Target, a winged helix-turn-helix transcriptional regulator from Acidithiobacillus thiooxidans: MRFQTASVLKNIRDVEQHRVFWALIERMRLDNDFNLVIQAEIAVELDMQVQKVSRAIKELVEQGIIVKGAKHGRCCSYKLNPNMVRLMN

Starting minibinder, 77 residues: QNNVSASNVRRIFASALNALAKIISSLQKEMKEMIKKGKDKKKAKEIMSRRFRKTIKRERKIFEEKLEEAEKAEEEQ

Modelled complex:
């Protein structure tokens, strides 16, 4: 039997963050230009609350994995952080 | 995985980020070679963008499979 602990709850949030990352990457352009993201669409795709999607995106930006761009209406644009890609090479 | 350790999740994700960097570099290189051989720039971008999305969907599936494998391995200990 496994118990839910603070470590387990953190792991769930980490998995959610990474799933949101992949949903963002599927929407990206190969030239890595900024690309408008409709968070509600990601929420439906992943069967997640939109507040959790928003939090995951904020965390990805804070971690430097993605970069937040300009707003167009109520939606923001995002792209992969070029420095993260270079560091991985 | 509901019970995969944080370090395993981060390790699996780091591996995926490394693969992503290689995929982007490889596809950009292939696109440049297509253009060098005379293919129209817009068509080359379209072809490589479709390959990018297909490849990313495959990598996403691999990531989910690695999470499932890690979950099962931890449960079987």
């Amino acid at each position: 039997m496994r118990f839910q602990t603070a470590s387990v709850l953190k792991n769930i949030r980490d998995v959610e963050q990474h799933r949101v990352f992949w949903a963002l990457i599927e929407r990206m352009r190969l030239d890595n230009d900024f690309n408008l993201v409709i968070q509600a669409e990601i929420a439906v795709e992943l069967d997640m609350q939109v507040q959790k999607v928003s939090r995951a995106i904020k965390e990805l930006v804070e971690q430097g994995i993605i970069v937040k761009g300009a707003k167009h209406g109520r939606c923001c644009s995002y792209k992969l952080n070029p420095n993260m890609v270079r560091l991985m090479n | 995985q509901n019970n995969v350790s944080a370090s395993n999740v981060r390790r699996i994700f780091a591996s995926a980020l490394n693969a992503l960097a290689k995929i982007i570099s490889s596809l950009q290189k292939e696109m440049k070679e297509m253009i060098k051989k005379g293919k129209d720039k817009k068509k080359a971008k379209e072809i490589m963008s479709r390959r990018f999305r297909k490849t990313i969907k495959r990598e996403r599936k691999i990531f989910e499979e690695k999470l499932e494998e890690a979950e099962k391995a931890e449960e079987e200990q």

The binder's two helices lie across target His18, Phe21, Trp22 and Ile25, reaching Asn11 and Asp14 at one end and Glu26 and loop residue Leu30 at the other. All structures and binding changes here are computational predictions, not observations. Each step mutates the parent sequence, the best binder so far.

Step 1 is F63G, in the second helix, where Phe63 rests on target His18 and Trp22. Computed for F63G: essentially unaltered binding. Glycine only grazes His18, so the ring appears dispensable here. The parent sequence stays.

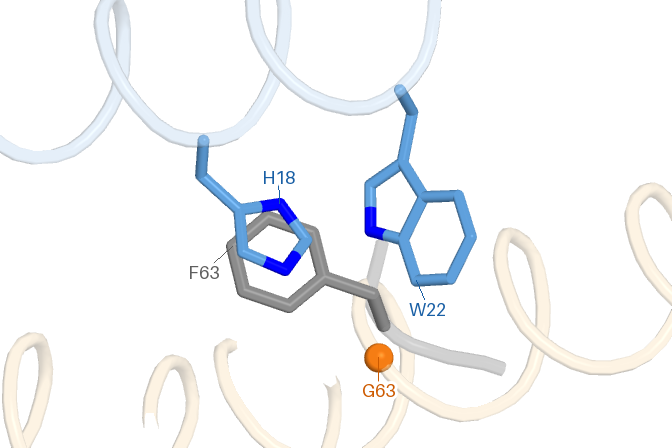
F63G beside target His18 and Trp22, with the old side chain gray, the new orange and target residues blue. Throughout, dashed lines are the polar contacts of just the one model drawn; only those that persist from model to model count as bonds in the text.

Step 2 is F13M, in the first helix. Phe13 meets target His18, Phe21 and Ile65. Predicted binding after F13M is about the same. Methionine keeps His18 and Phe21, suggesting that a flexible nonpolar chain can substitute for the ring. Phe13 is retained.

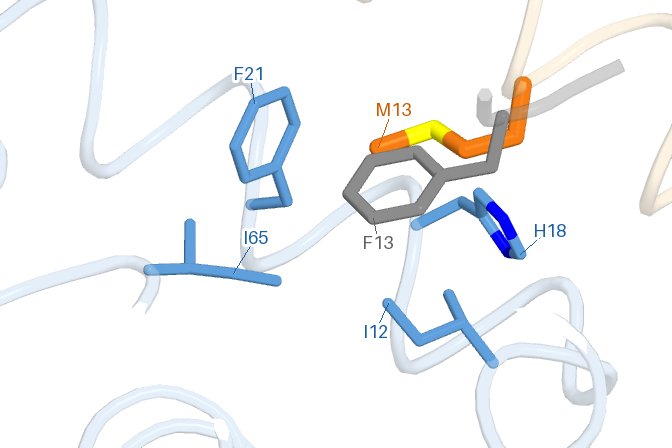
F13M with target His18, Phe21 and Ile65.

Step 3 is S49E, at a second-helix serine that just brushes target Leu30. The modelled effect on binding, judged against the parent sequence, is an improvement. Glu49 lies against target Arg29 and Leu30 and hydrogen bonds to the Leu30 backbone. Reaching this loop probably outweighs repulsion from nearby target Asp31. S49E is carried forward.

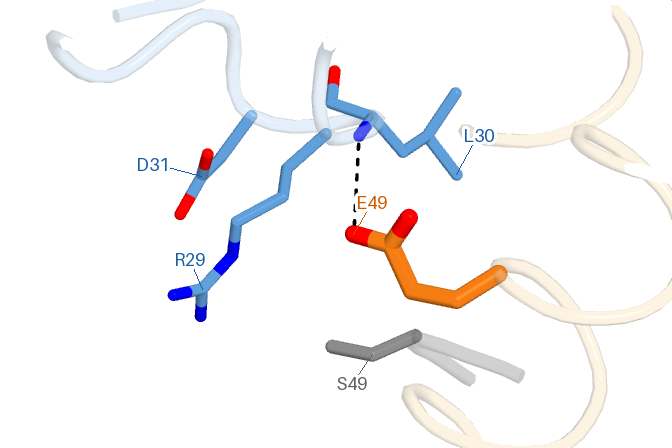
S49E with target Arg29, Leu30 and Asp31.

Step 4 is K57H, at a second-helix lysine in marginal contact with target Glu26. Computed for K57H: weaker binding. Histidine gains a hydrogen bond to Glu26 but is mostly uncharged, so it may forfeit a more useful electrostatic attraction. Lys57 stays.

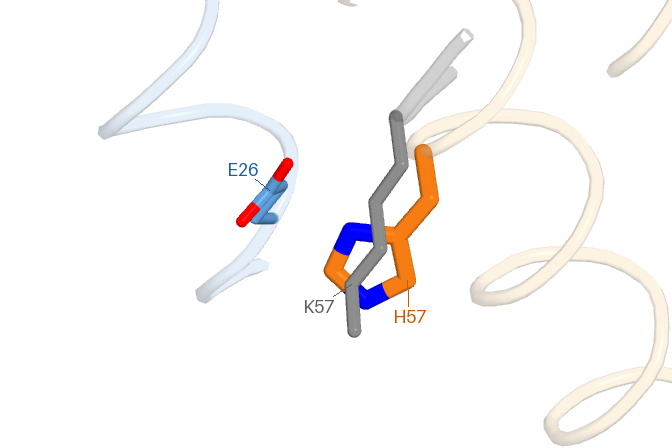
K57H with target Glu26.

Step 5 is F13R/A70S. In this parent, Phe13 contacts target Gln17, His18, Phe21, Leu60 and Ile65, and Ala70 touches target Ala6. Binding after the pair is predicted to be weaker. Arg13 hydrogen bonds to target Gln17 and Gln63 and keeps His18 but leaves the nonpolar residues, while Ser70 has no lasting contact. A charge may suit this hydrophobic patch poorly, though neither mutation is isolated. Both are dropped.

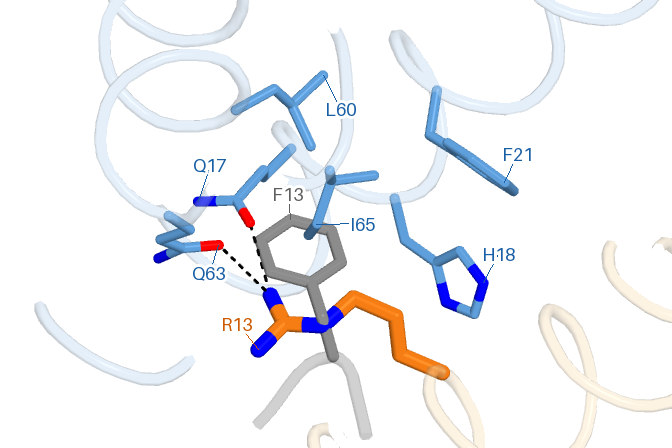
F13R with target Gln17, His18, Phe21, Leu60, Gln63 and Ile65.

Step 6 is R60K, in the second helix. Arg60 lies against target Trp22 and Ala23 and forms salt bridges with Glu26 and Glu45. The predicted effect on binding is an improvement. Lysine keeps Trp22 and the Glu26 bridge, and the binder shifts: its Leu17 gains target Ile65 and Met88, and its Leu20 gains Trp22. The slimmer cation may let the first helix seat better. R60K joins the parent sequence.

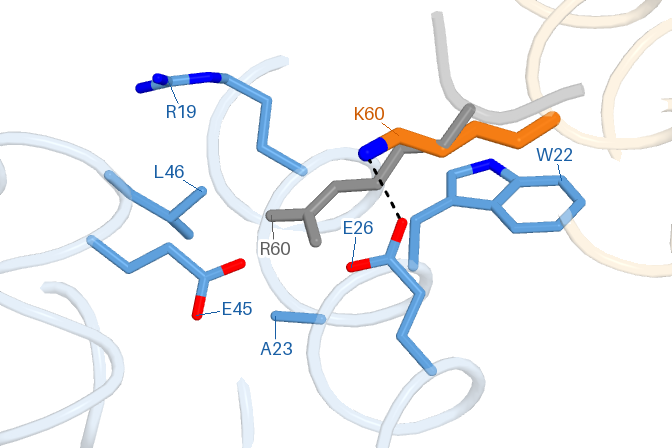
R60K with target Trp22, Ala23, Glu26 and Glu45.

Step 7 is I12V, at a first-helix residue with no persistent target contact. Computed for I12V: much weaker binding. Valine touches target His18, but the binder moves, and its Ala16 and Leu20 lose target Trp22. Isoleucine may support the binding geometry indirectly. It is kept.

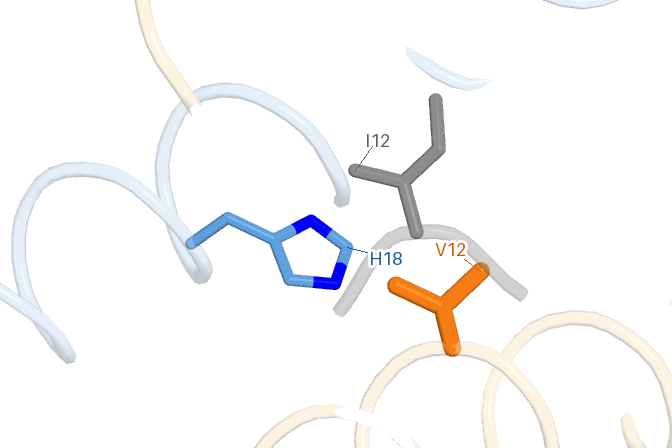
I12V near target His18, with the old binder overlaid on the new pose.

Step 8 is R53K, in the second helix, where Arg53 hydrogen bonds to the backbone of target Glu26 and Met28. Modelled binding after R53K is about the same. Lysine holds no stable contact, so those bonds seem to add little net benefit. The parent sequence stands.

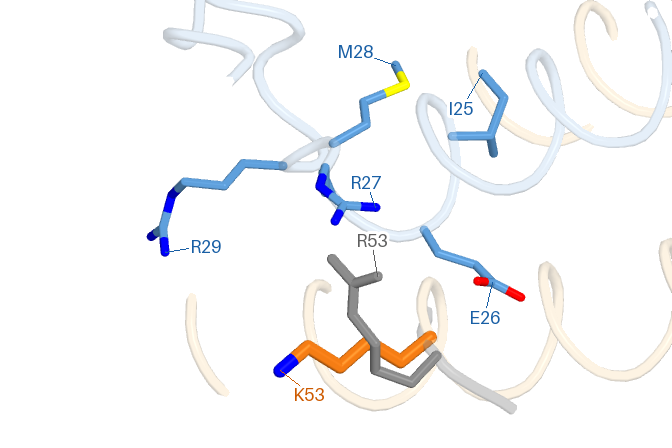
R53K with target Glu26 and Met28.

Step 9 is I56N, at a second-helix residue resting on target Ile25. The computed effect on binding is roughly neutral. Asparagine still reaches Ile25, although binder Lys60 loses its bridge to target Glu26. The position apparently tolerates a similarly sized polar group. Ile56 remains.

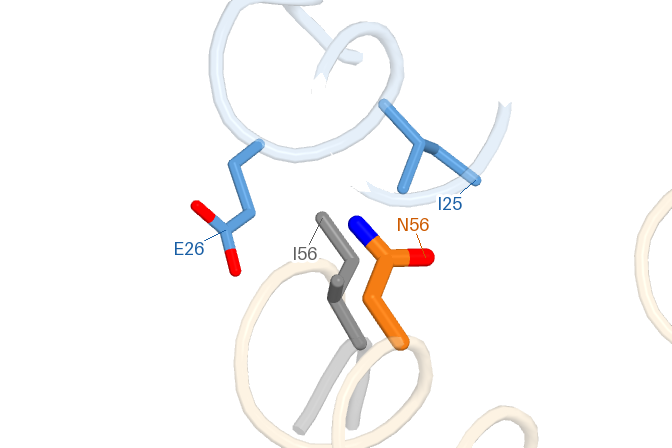
I56N with target Ile25 and Glu26.

Step 10 is E59G/F63S. Both original residues contact target Trp22, and Phe63 also meets His18. Computed for the pair: weaker binding. Ser63 retains only Trp22, Gly59 hardly reaches it, and binder Ala16 and Leu20 lose it. Thinner packing around the indole, or a helix loosened by glycine, could be responsible. The earlier tolerance of F63G points toward E59G without isolating it. Neither is kept.

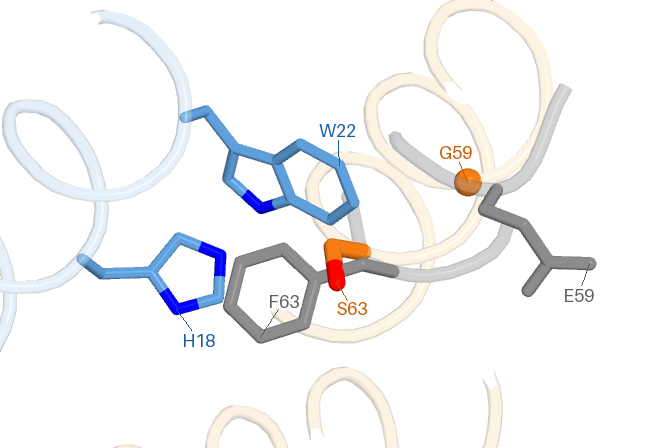
E59G/F63S with target His18 and Trp22.

Step 11 is F13Y/E75A. Phe13 now sits on target His18 and Phe21, while Glu75, late in the second helix, has no regular partner. Predicted binding after the pair is weaker. Tyrosine adds target Ile65 and Ala75 stays clear, but binder Leu17 loses target Met88 and binder Leu20 loses target Phe21. The hydroxyl may disturb neighboring packing, though E75A could contribute. The parent sequence is unchanged.

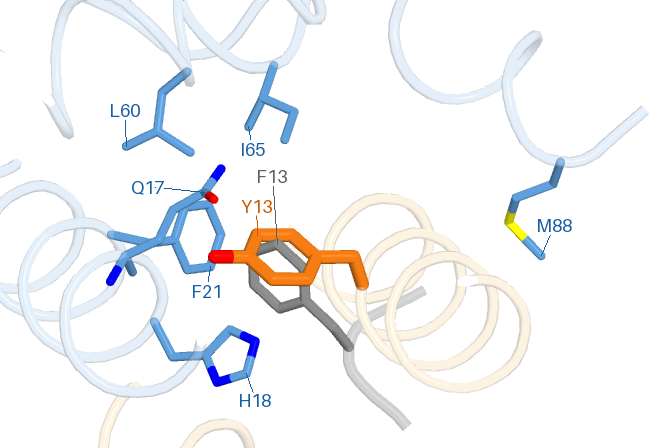
F13Y with target His18, Phe21, Ile65 and Met88.

Step 12 is N8K/V9I, early in the first helix. Asn8 has no sustained contact, and Val9 touches target His18. The modelled effect on binding is about neutral. Lys8 also finds no partner, and Ile9 only skims target Val15 and His18, so neither seems to add much. The pair is set aside.

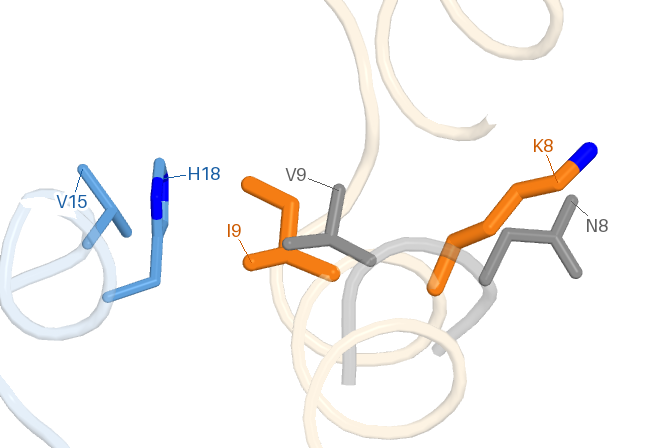
N8K/V9I near target Val15 and His18, with the old binder overlaid on the new pose.

Step 13 is F13Y/E59G, replacing residues that contact target His18 and Phe21, and target Trp22, respectively. Computed for the pair: much weaker binding. Tyr13 adds target Leu60 and Ile65, but Gly59 scarcely meets Trp22. The binder shifts, its Ala16 and Leu20 leave Trp22, and Leu20 also leaves Phe21. Disrupted central packing is the likely cost, with each mutation's share unknown. Both are discarded.

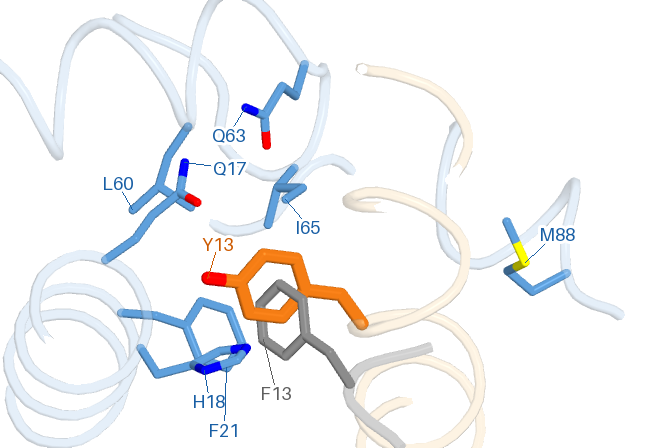
F13Y with target His18, Phe21, Leu60 and Ile65.

Step 14 is A14L, at a first-helix alanine touching target Met88. Binding after A14L is expected to be about the same. Leucine makes no consistent contact, so its extra bulk apparently goes unused. Ala14 stays.

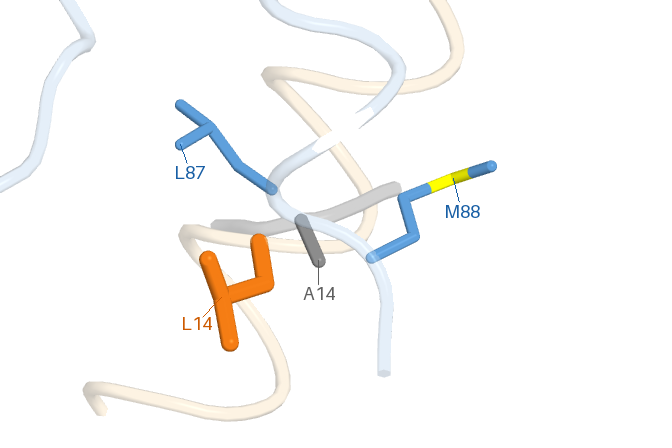
A14L with target Leu87 and Met88.

Step 15 is V9I/E49D. Val9 touches target His18, while Glu49 lies against target Arg29 and Leu30, with a salt bridge to Arg29 and a hydrogen bond to the Leu30 backbone. The predicted effect on binding is an improvement. Ile9 now meets target Asn11 and Asp14, Asp49 preserves the bridge and hydrogen bond, and binder Met48 gains Leu30. V9I was neutral alongside N8K, so the shorter acid may be helping at the loop, but credit cannot be assigned. Both are carried forward.

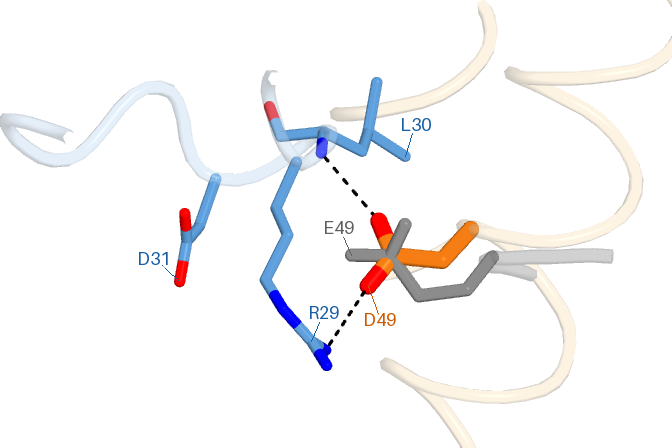
E49D with target Arg29, Leu30 and Asp31.

Step 16 is F13Y/E71L. Phe13 contacts target His18, Phe21 and Leu60, and Glu71 in the second helix has no steady partner. Computed for the pair: much weaker binding. Tyr13 trades Phe21 and Leu60 for Ile65, and Leu71 remains unengaged. Binder Val4 loses its backbone hydrogen bond to target Asn11, and binder Ile9 and Arg10 lose packing against target Asp14. Tyrosine's recurrence in weakened designs implicates its hydroxyl, although it is never tested alone. Neither is kept.

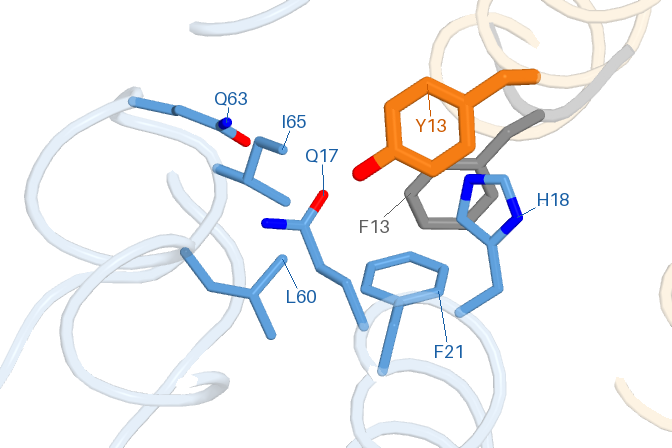
F13Y with target His18, Phe21, Leu60 and Ile65.

The best design carries V9I/S49D/R60K and is predicted to bind far better than the start, with a confidently modelled interface: QNNVSASNIRRIFASALNALAKIISSLQKEMKEMIKKGKDKKKAKEIMDRRFRKTIKREKKIFEEKLEEAEKAEEEQ

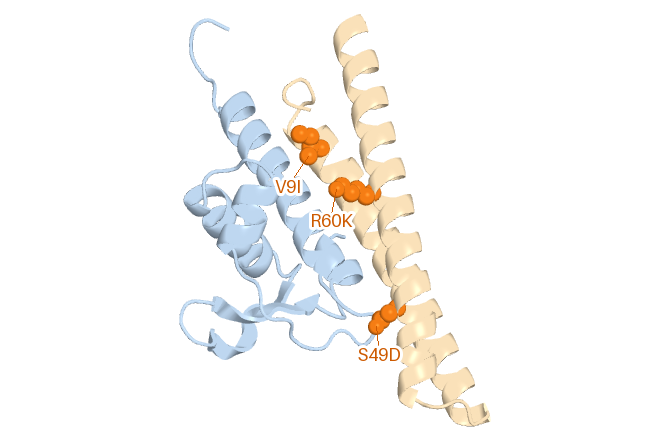
The final complex, with the target pale blue, the binder pale orange and the changed side chains as orange spheres.

The predictions favor a nonpolar center, with binder Phe13, Ala16, Leu17 and Leu20 covering the surface around target His18, Phe21, Trp22 and Met88. Position 13 accepts phenylalanine or methionine. Around this center, they favor an acid at binder position 49 for target Arg29 and the Leu30 backbone, and lysines at 57 and 60 near target Glu26. In the final model, binder Val4, Ile9 and Arg10 hold the end by target Asn11 and Asp14.

Binder positions 14, 53, 56 and 63 each tolerate the single substitution tried. The predictions argue against shortening Ile12 and against histidine at 57. On the evidence of paired mutations only, they also disfavor tyrosine or arginine at 13 and glycine at 59. A new contact is no guarantee of better predicted binding, particularly when packing on target Phe21 or Trp22 is lost with it.